# Fitting a minibinder to the surface of TonB

How does a small protein cover an oily surface bordered by charges? This site on TonB, a protein from Pseudomonadaceae, offers helices rich in leucine, alanine and methionine, with arginine and aspartate close by. A binder has to shield the nonpolar groups from water while leaving the charged ones either solvated or paired.

Target sequence: MERTTGIARIGLLLAVTAMTACSSVPKDETPRLVPRDMASPEYPQQFRPRGIDGRVKTSFDIEASGEVANVQIVESSNPALAEAVRERVSQWRFEPWQPTAKYPAPRQVVKTFEFKQAEAGTPMLPSDKAAGNSEESLANTVRELLAQPCSAISSQYAEFHQAYPDRPLDQLATFRMTSGALFLAQLGGKLDVEKNRLIGKRFDAALPRVLERCQQQPDAVYSDVLAEEMRRAQVDSAGS

Starting binder, 68 residues in three helices: MPSLLALILYAMGIAYDRMFKDSDDDDDDDFDPEEDLEEMEYLVRKHMSKKDLKEFEKAVEEFLKALK

All structures and binding outcomes here come from computation, and none has been measured. Each variant makes several changes to the current lead, the best design so far, which is at first the starting binder. Changes always refer to the binder, and target residues are identified as such.

## The binder against the target's helices

M12, in the first helix, rests on target G180, F183 and L184. What happens with M12W, alongside D24M, D27S and D36G at positions with little or no target contact? Computed binding goes down. Tryptophan keeps methionine's partners and adds target L187, so the contacts do not explain the decline.

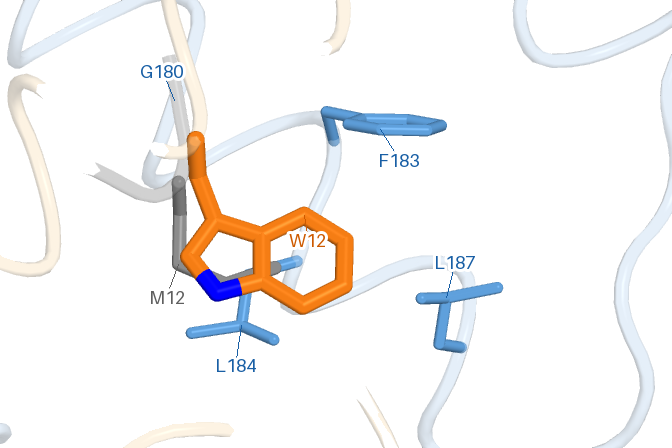
M12W beside target G180, F183, L184 and L187, with the old side chain gray, the new one orange and the target blue. In every panel, a dashed line is a polar contact in that particular model; the text follows the consensus of the predictions, so the two can differ.

F63, in the third helix, sits among target L146, L182, S223, L226, A227 and M230, while I14 leans on target R176. How does F63Y fare with I14A and the peripheral S23P and D36E? The pose shifts and computed binding falls. Tyrosine hydrogen-bonds to the backbone of target A227 but leaves L182 and M230. Its hydroxyl may fit this largely nonpolar pocket poorly, though the other changes could contribute.

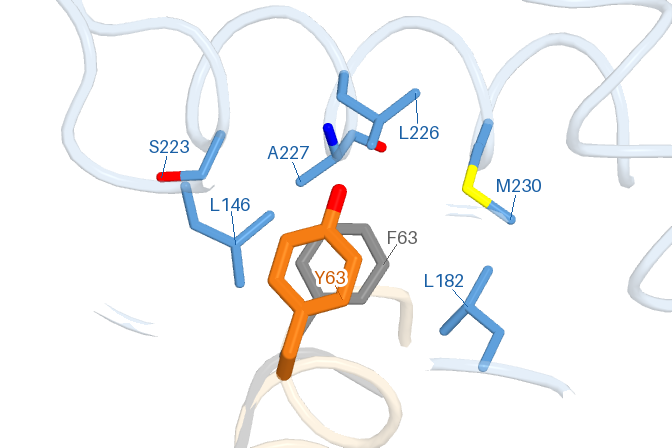
F63Y among target L146, L182, S223, L226, A227 and M230.

L5 lies against target E136, S137 and L138, and K21 forms salt bridges with target D170 and D204. What follows from L5I and K21A, plus D24A and E62Y, where contact is minimal? Computed binding drops. In a shifted pose, isoleucine keeps leucine's neighbors and adds target T141, but A21 touches nothing. Losing lysine's charge pairs is one plausible cause.

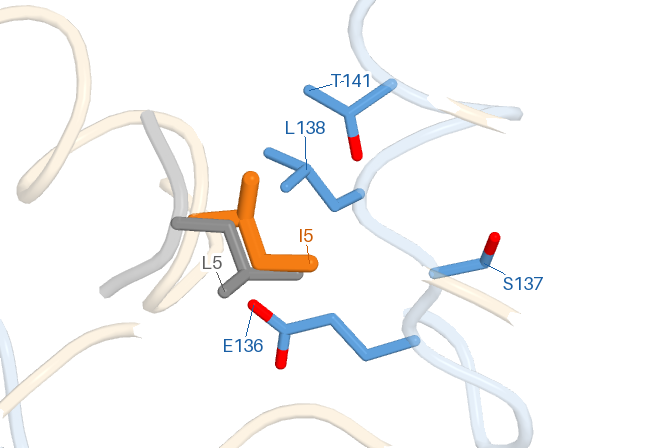
L5I near target E136, S137, L138 and T141, with the old binder overlaid on the new pose.

I14 meets target R176, M1 and D32 only graze the target, and L7 has no lasting contact. What do M1A, L7W, I14P and D32E do together? They lower computed binding. P14 still meets target R176, but the binder moves and K21 loses target D170. Proline lacks the backbone hydrogen-bond donor a helix needs, so it may distort the first helix.

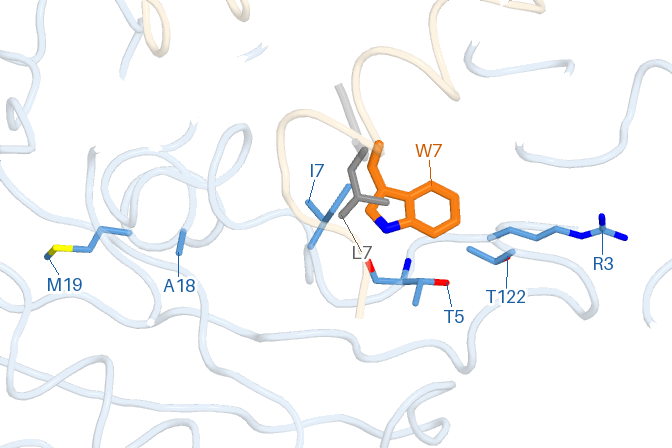
L7W with target R3, T5, I7, A18, M19 and T122.

Y10 hydrogen-bonds to target E119 and lies on A173, R176 and M177. Y16 contacts target F183, N196 and G200, and L67 covers target A227 and M230. What comes of Y10W, Y16L and L67F, with S23G in the loop? Computed binding plunges. No reliable pose emerges, so the new contacts are unknown. Reshaping several interface side chains at once may spoil the fit, but none can be singled out.

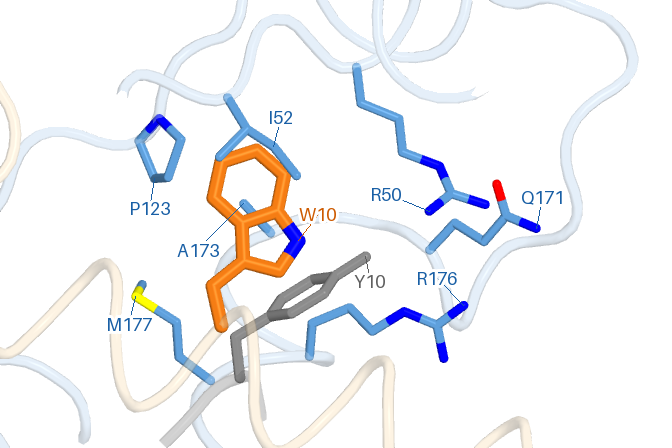
Y10W with target R50, I52, P123, Q171, A173, R176 and M177.

D17 pairs with target R176 but also sits near the like charge of target D170. What about D17E, with H47N away from the interface? Computed binding holds about level, and the current lead stays. Despite some movement, glutamate preserves the salt bridge and avoids target D170, suggesting that either acid serves here.

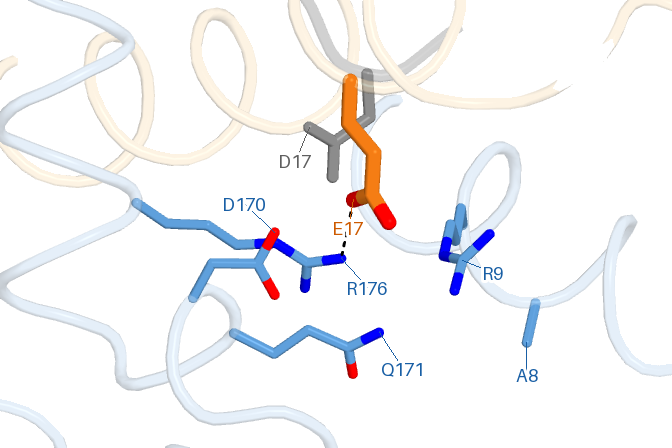
D17E with target A8, R9, D170, Q171 and R176.

## The middle helix and its surroundings

E35, in the middle helix, has no stable partner, and A59, in the third, rests against target R143. How does the design respond to E35L and A59E? Computed binding goes up, and this variant becomes the current lead. The binder shifts, settling L35 onto target M38, F94, V109 and K111, a mostly nonpolar patch partly formed by strands. E59 makes a salt bridge with target R143, and E34 gains one with target R107. Both changes suit their surroundings chemically, but their shares of the gain cannot be separated.

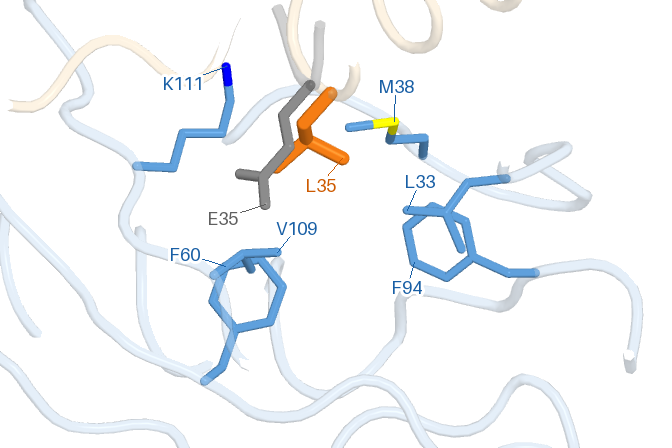
E35L against target L33, M38, F60, F94, V109 and K111, with the old binder overlaid on the new pose.

F20 covers target F183, V193, N196 and R197, E41 pairs with target R32, and L67 touches target A227 and M230. Where do F20N, E41M and L67V take the design, along with D24N at a position without contacts? Computed binding rises, and all four changes pass into the current lead. N20 makes only glancing contact, V67 keeps leucine's partners, and M41 reaches target L184, while F63 regains target L146. Added nonpolar packing may outweigh what F20 and E41 supplied.

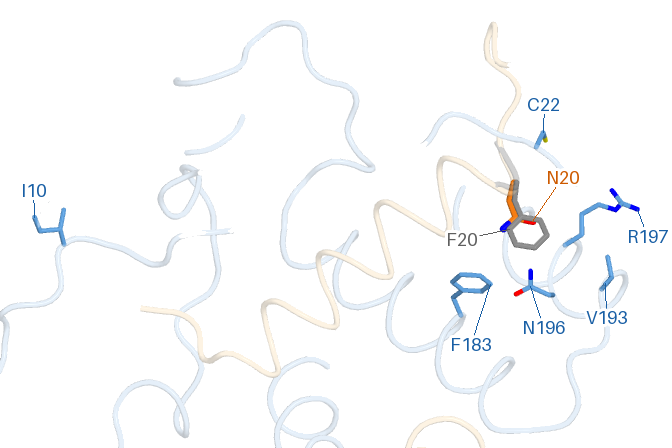
F20N with target I10, C22, F183, V193, N196 and R197.

F56 spans target L138, A139, V142, A181, L184 and A185, and E39 pairs with target K111. What is the effect of F56L and E39D, joined by the outlying L7H and D30E? Computed binding declines. D39 keeps the salt bridge, but in the shifted pose L56 misses target V142 and A181, and M41 leaves target L184. Leucine may be too small to fill the ring's place.

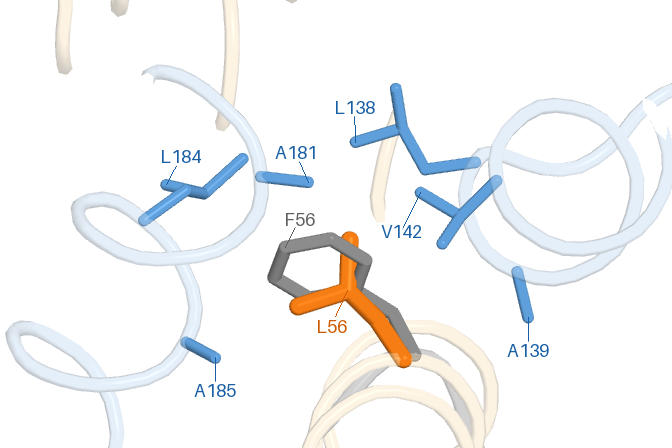
F56L among target L138, A139, V142, A181, L184 and A185.

E34 and E39 form salt bridges with target R107 and K111, D52 touches target S137, and M1 brushes target M124 and D128. What happens under M1L, E34H, E39Q and D52N? Computed binding barely moves, so the current lead remains. The pose adjusts, H34 and N52 lose contact, and Q39 hydrogen-bonds to target S40, K111 and the M38 backbone. Those bonds may compensate, or the lost charge pairs may be worth little.

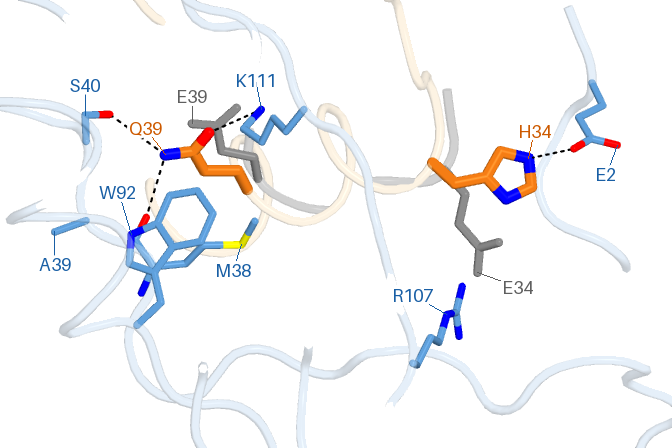
E39Q and E34H with target E2, M38, A39, S40, W92, R107 and K111.

## The nonpolar faces of the helices

L9 nestles against target L138, M177 and A181, and L35 against the patch around target F60 and F94. How do L9E and L35K fare, with N20G and D25Y on the periphery? Computed binding falls steeply. The binder adopts a different pose in which none of the new residues holds a contact. Burying a charge among nonpolar groups is costly, which could explain why both sites are abandoned.

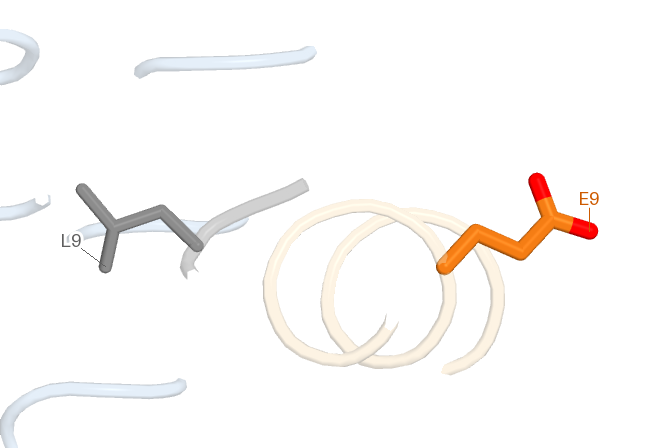
L9E, with the old binder overlaid on the new pose and no target residue near enough to draw.

Starting again from L9 on target L138, M177 and A181, what does L9A do, accompanied by M1Q, L7M and D28E, which replace residues with scant contact? Computed binding goes far down. In a shifted pose, alanine just skims target R176 and M177, and A6 and M41 lose their packing. A methyl group probably leaves too much of leucine's space empty.

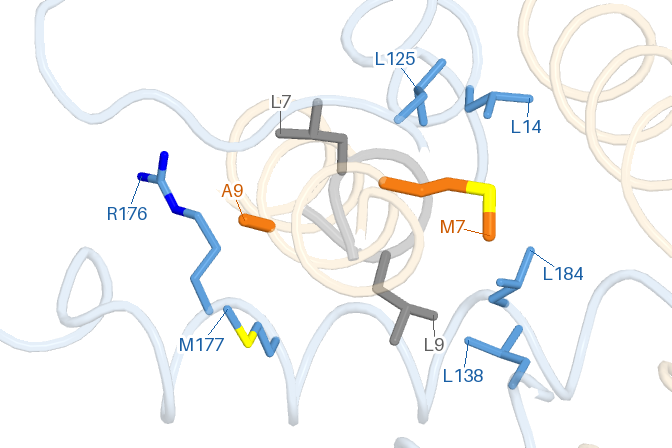
L9A and L7M with target L14, L125, L138, R176, M177 and L184, the old binder overlaid on the new pose.

P2 touches target A118 and E39 pairs with target K111, while L9 and F63 occupy their nonpolar sites. What results from P2I, L9A, E39L and F63Y? The drop in computed binding is large. The binder shifts, I2 detaches, A9 retains only target M177, and L39 cannot form the salt bridge. Y63 again bonds to the backbone of target A227 and leaves M230, this time losing L146 too. The recurrence of L9A strengthens the suspicion that this position needs bulk, without isolating it.

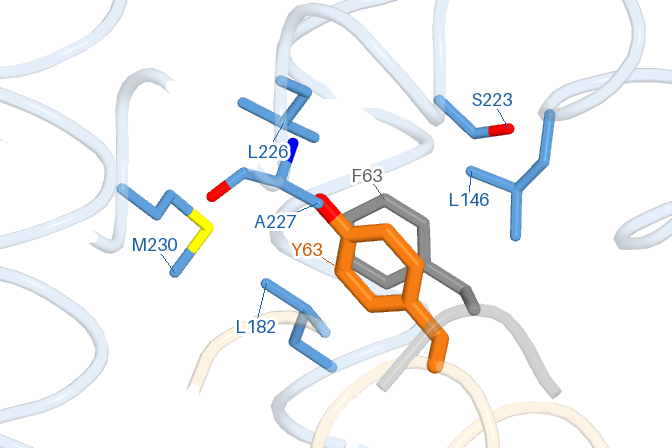
F63Y with target L146, L182, S223, L226, A227 and M230.

F56 fills the hollow between target L138 and A185, D52 meets target S137, and L37 grazes target L187. What if F56D arrives with D52Y, L37M and the more remote D25M? Computed binding sinks sharply. In the shifted pose, D56 hydrogen-bonds to the backbone of target L138 and A139 but gives up V142, A181, L184 and A185. Y52 stays on target S137, and M37 finds target F183. As with F56L, lost nonpolar coverage is the likely cost, here compounded by charge.

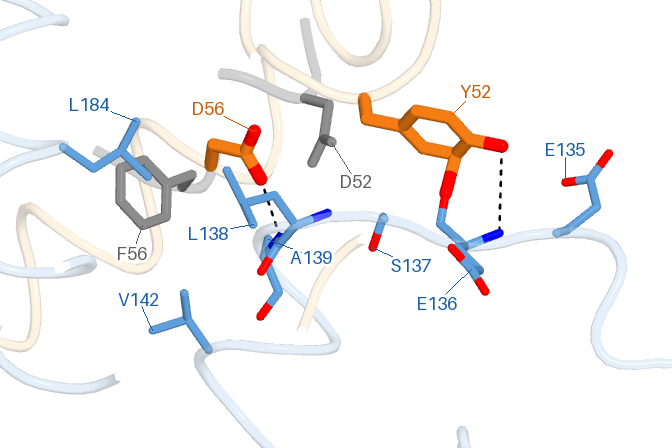
F56D and D52Y with target E135, E136, S137, L138, A139, V142 and L184.

## The rim of the site

D17 pairs with target R176, and E39 with target K111. What becomes of the design with D17V and E39D? Computed binding goes down. D39 keeps its salt bridge, whereas V17 hardly reaches the arginine, and Y10 loses its hydrogen bond to that residue as the pose moves. The missing acid seems the likelier cause, although E39D also appeared in an earlier decline.

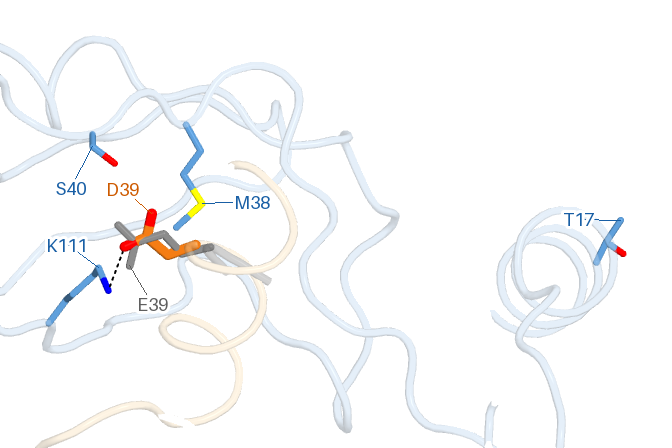
E39D with target T17, M38, S40 and K111.

L5 lies along target E136, S137 and L138, and Y16 rests on target F183 and G200. How do L5H and Y16W compare? Computed binding is essentially unchanged, and neither is kept. H5 adds target T141, while W16 spreads onto target S179, L182 and I199 and hydrogen-bonds to N196. The accompanying shift costs Y10 and L64 some contact, perhaps offsetting the additions.

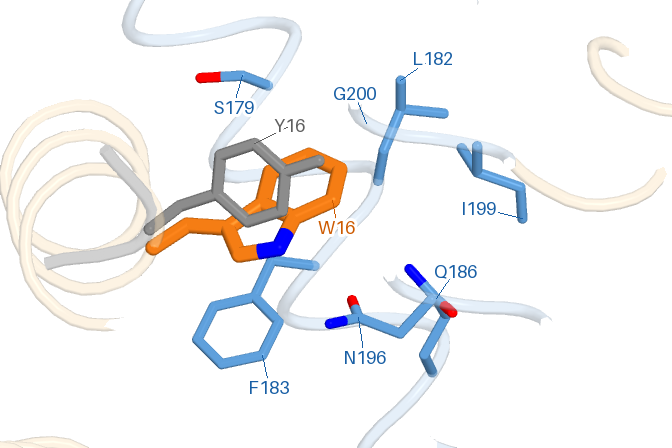
Y16W among target S179, L182, F183, Q186, N196, I199 and G200.

D17, E39 and E59 pair with target R176, K111 and R143, respectively, and L35 covers the patch around target F94. What do D17V, L35K, E39L and E59A bring? Computed binding slips below that of the current lead. The pose shifts, those salt bridges vanish, and K35 makes no lasting contact. Lost charge pairing and lost packing probably both contribute.

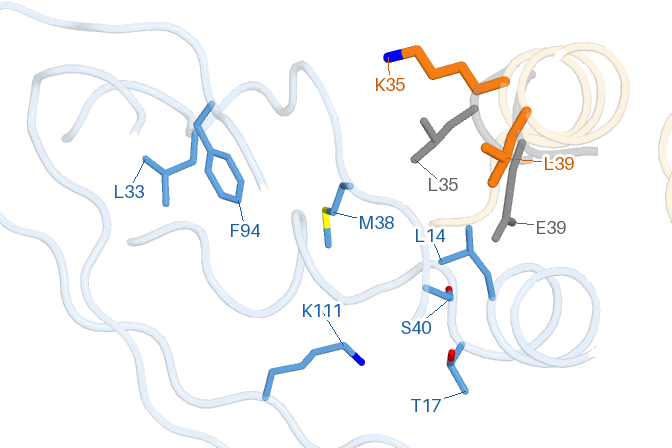
L35K and E39L with target L14, T17, L33, M38, S40, F94 and K111.

## What this surface asks of a binder

The best design overall carries F20N, D24N, E35L, E41M, A59E and L67V. Its computed binding is far above that of the starting binder, and its interface is predicted with confidence.

Final sequence: MPSLLALILYAMGIAYDRMNKDSNDDDDDDFDPELDLEEMMYLVRKHMSKKDLKEFEKEVEEFLKAVK

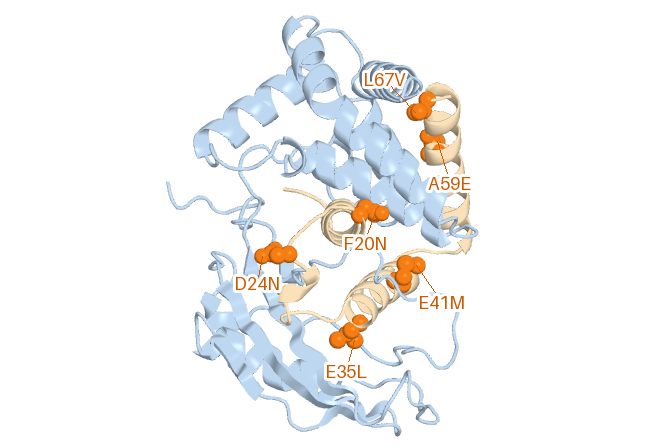
The whole final complex, with the target pale blue, the binder pale orange and side chains that differ from the start as orange spheres.

Because changes came in groups, each preference is an inference. The predictions favor nonpolar side chains large enough to fill the target's hollows: leucine at binder position 9 against target L138, M177 and A181, and phenylalanine at 56 and 63 against the target helices bearing A185 and A227. Leucine at 35 extends the interface to target F60, F94 and V109, and methionine at 41 joins M12 on target L184.

Around that core, they favor an acid at binder position 17 for target R176, glutamate at 59 for target R143, and lysine at 21 for target D170. Y10 is worth retaining, position 16 accepts tyrosine or tryptophan, and 39 accepts glutamate or glutamine. The predictions argue against charges at 9, 35 or 56, smaller side chains at 9 or 56, a hydroxyl on the ring at 63, and proline within the first helix.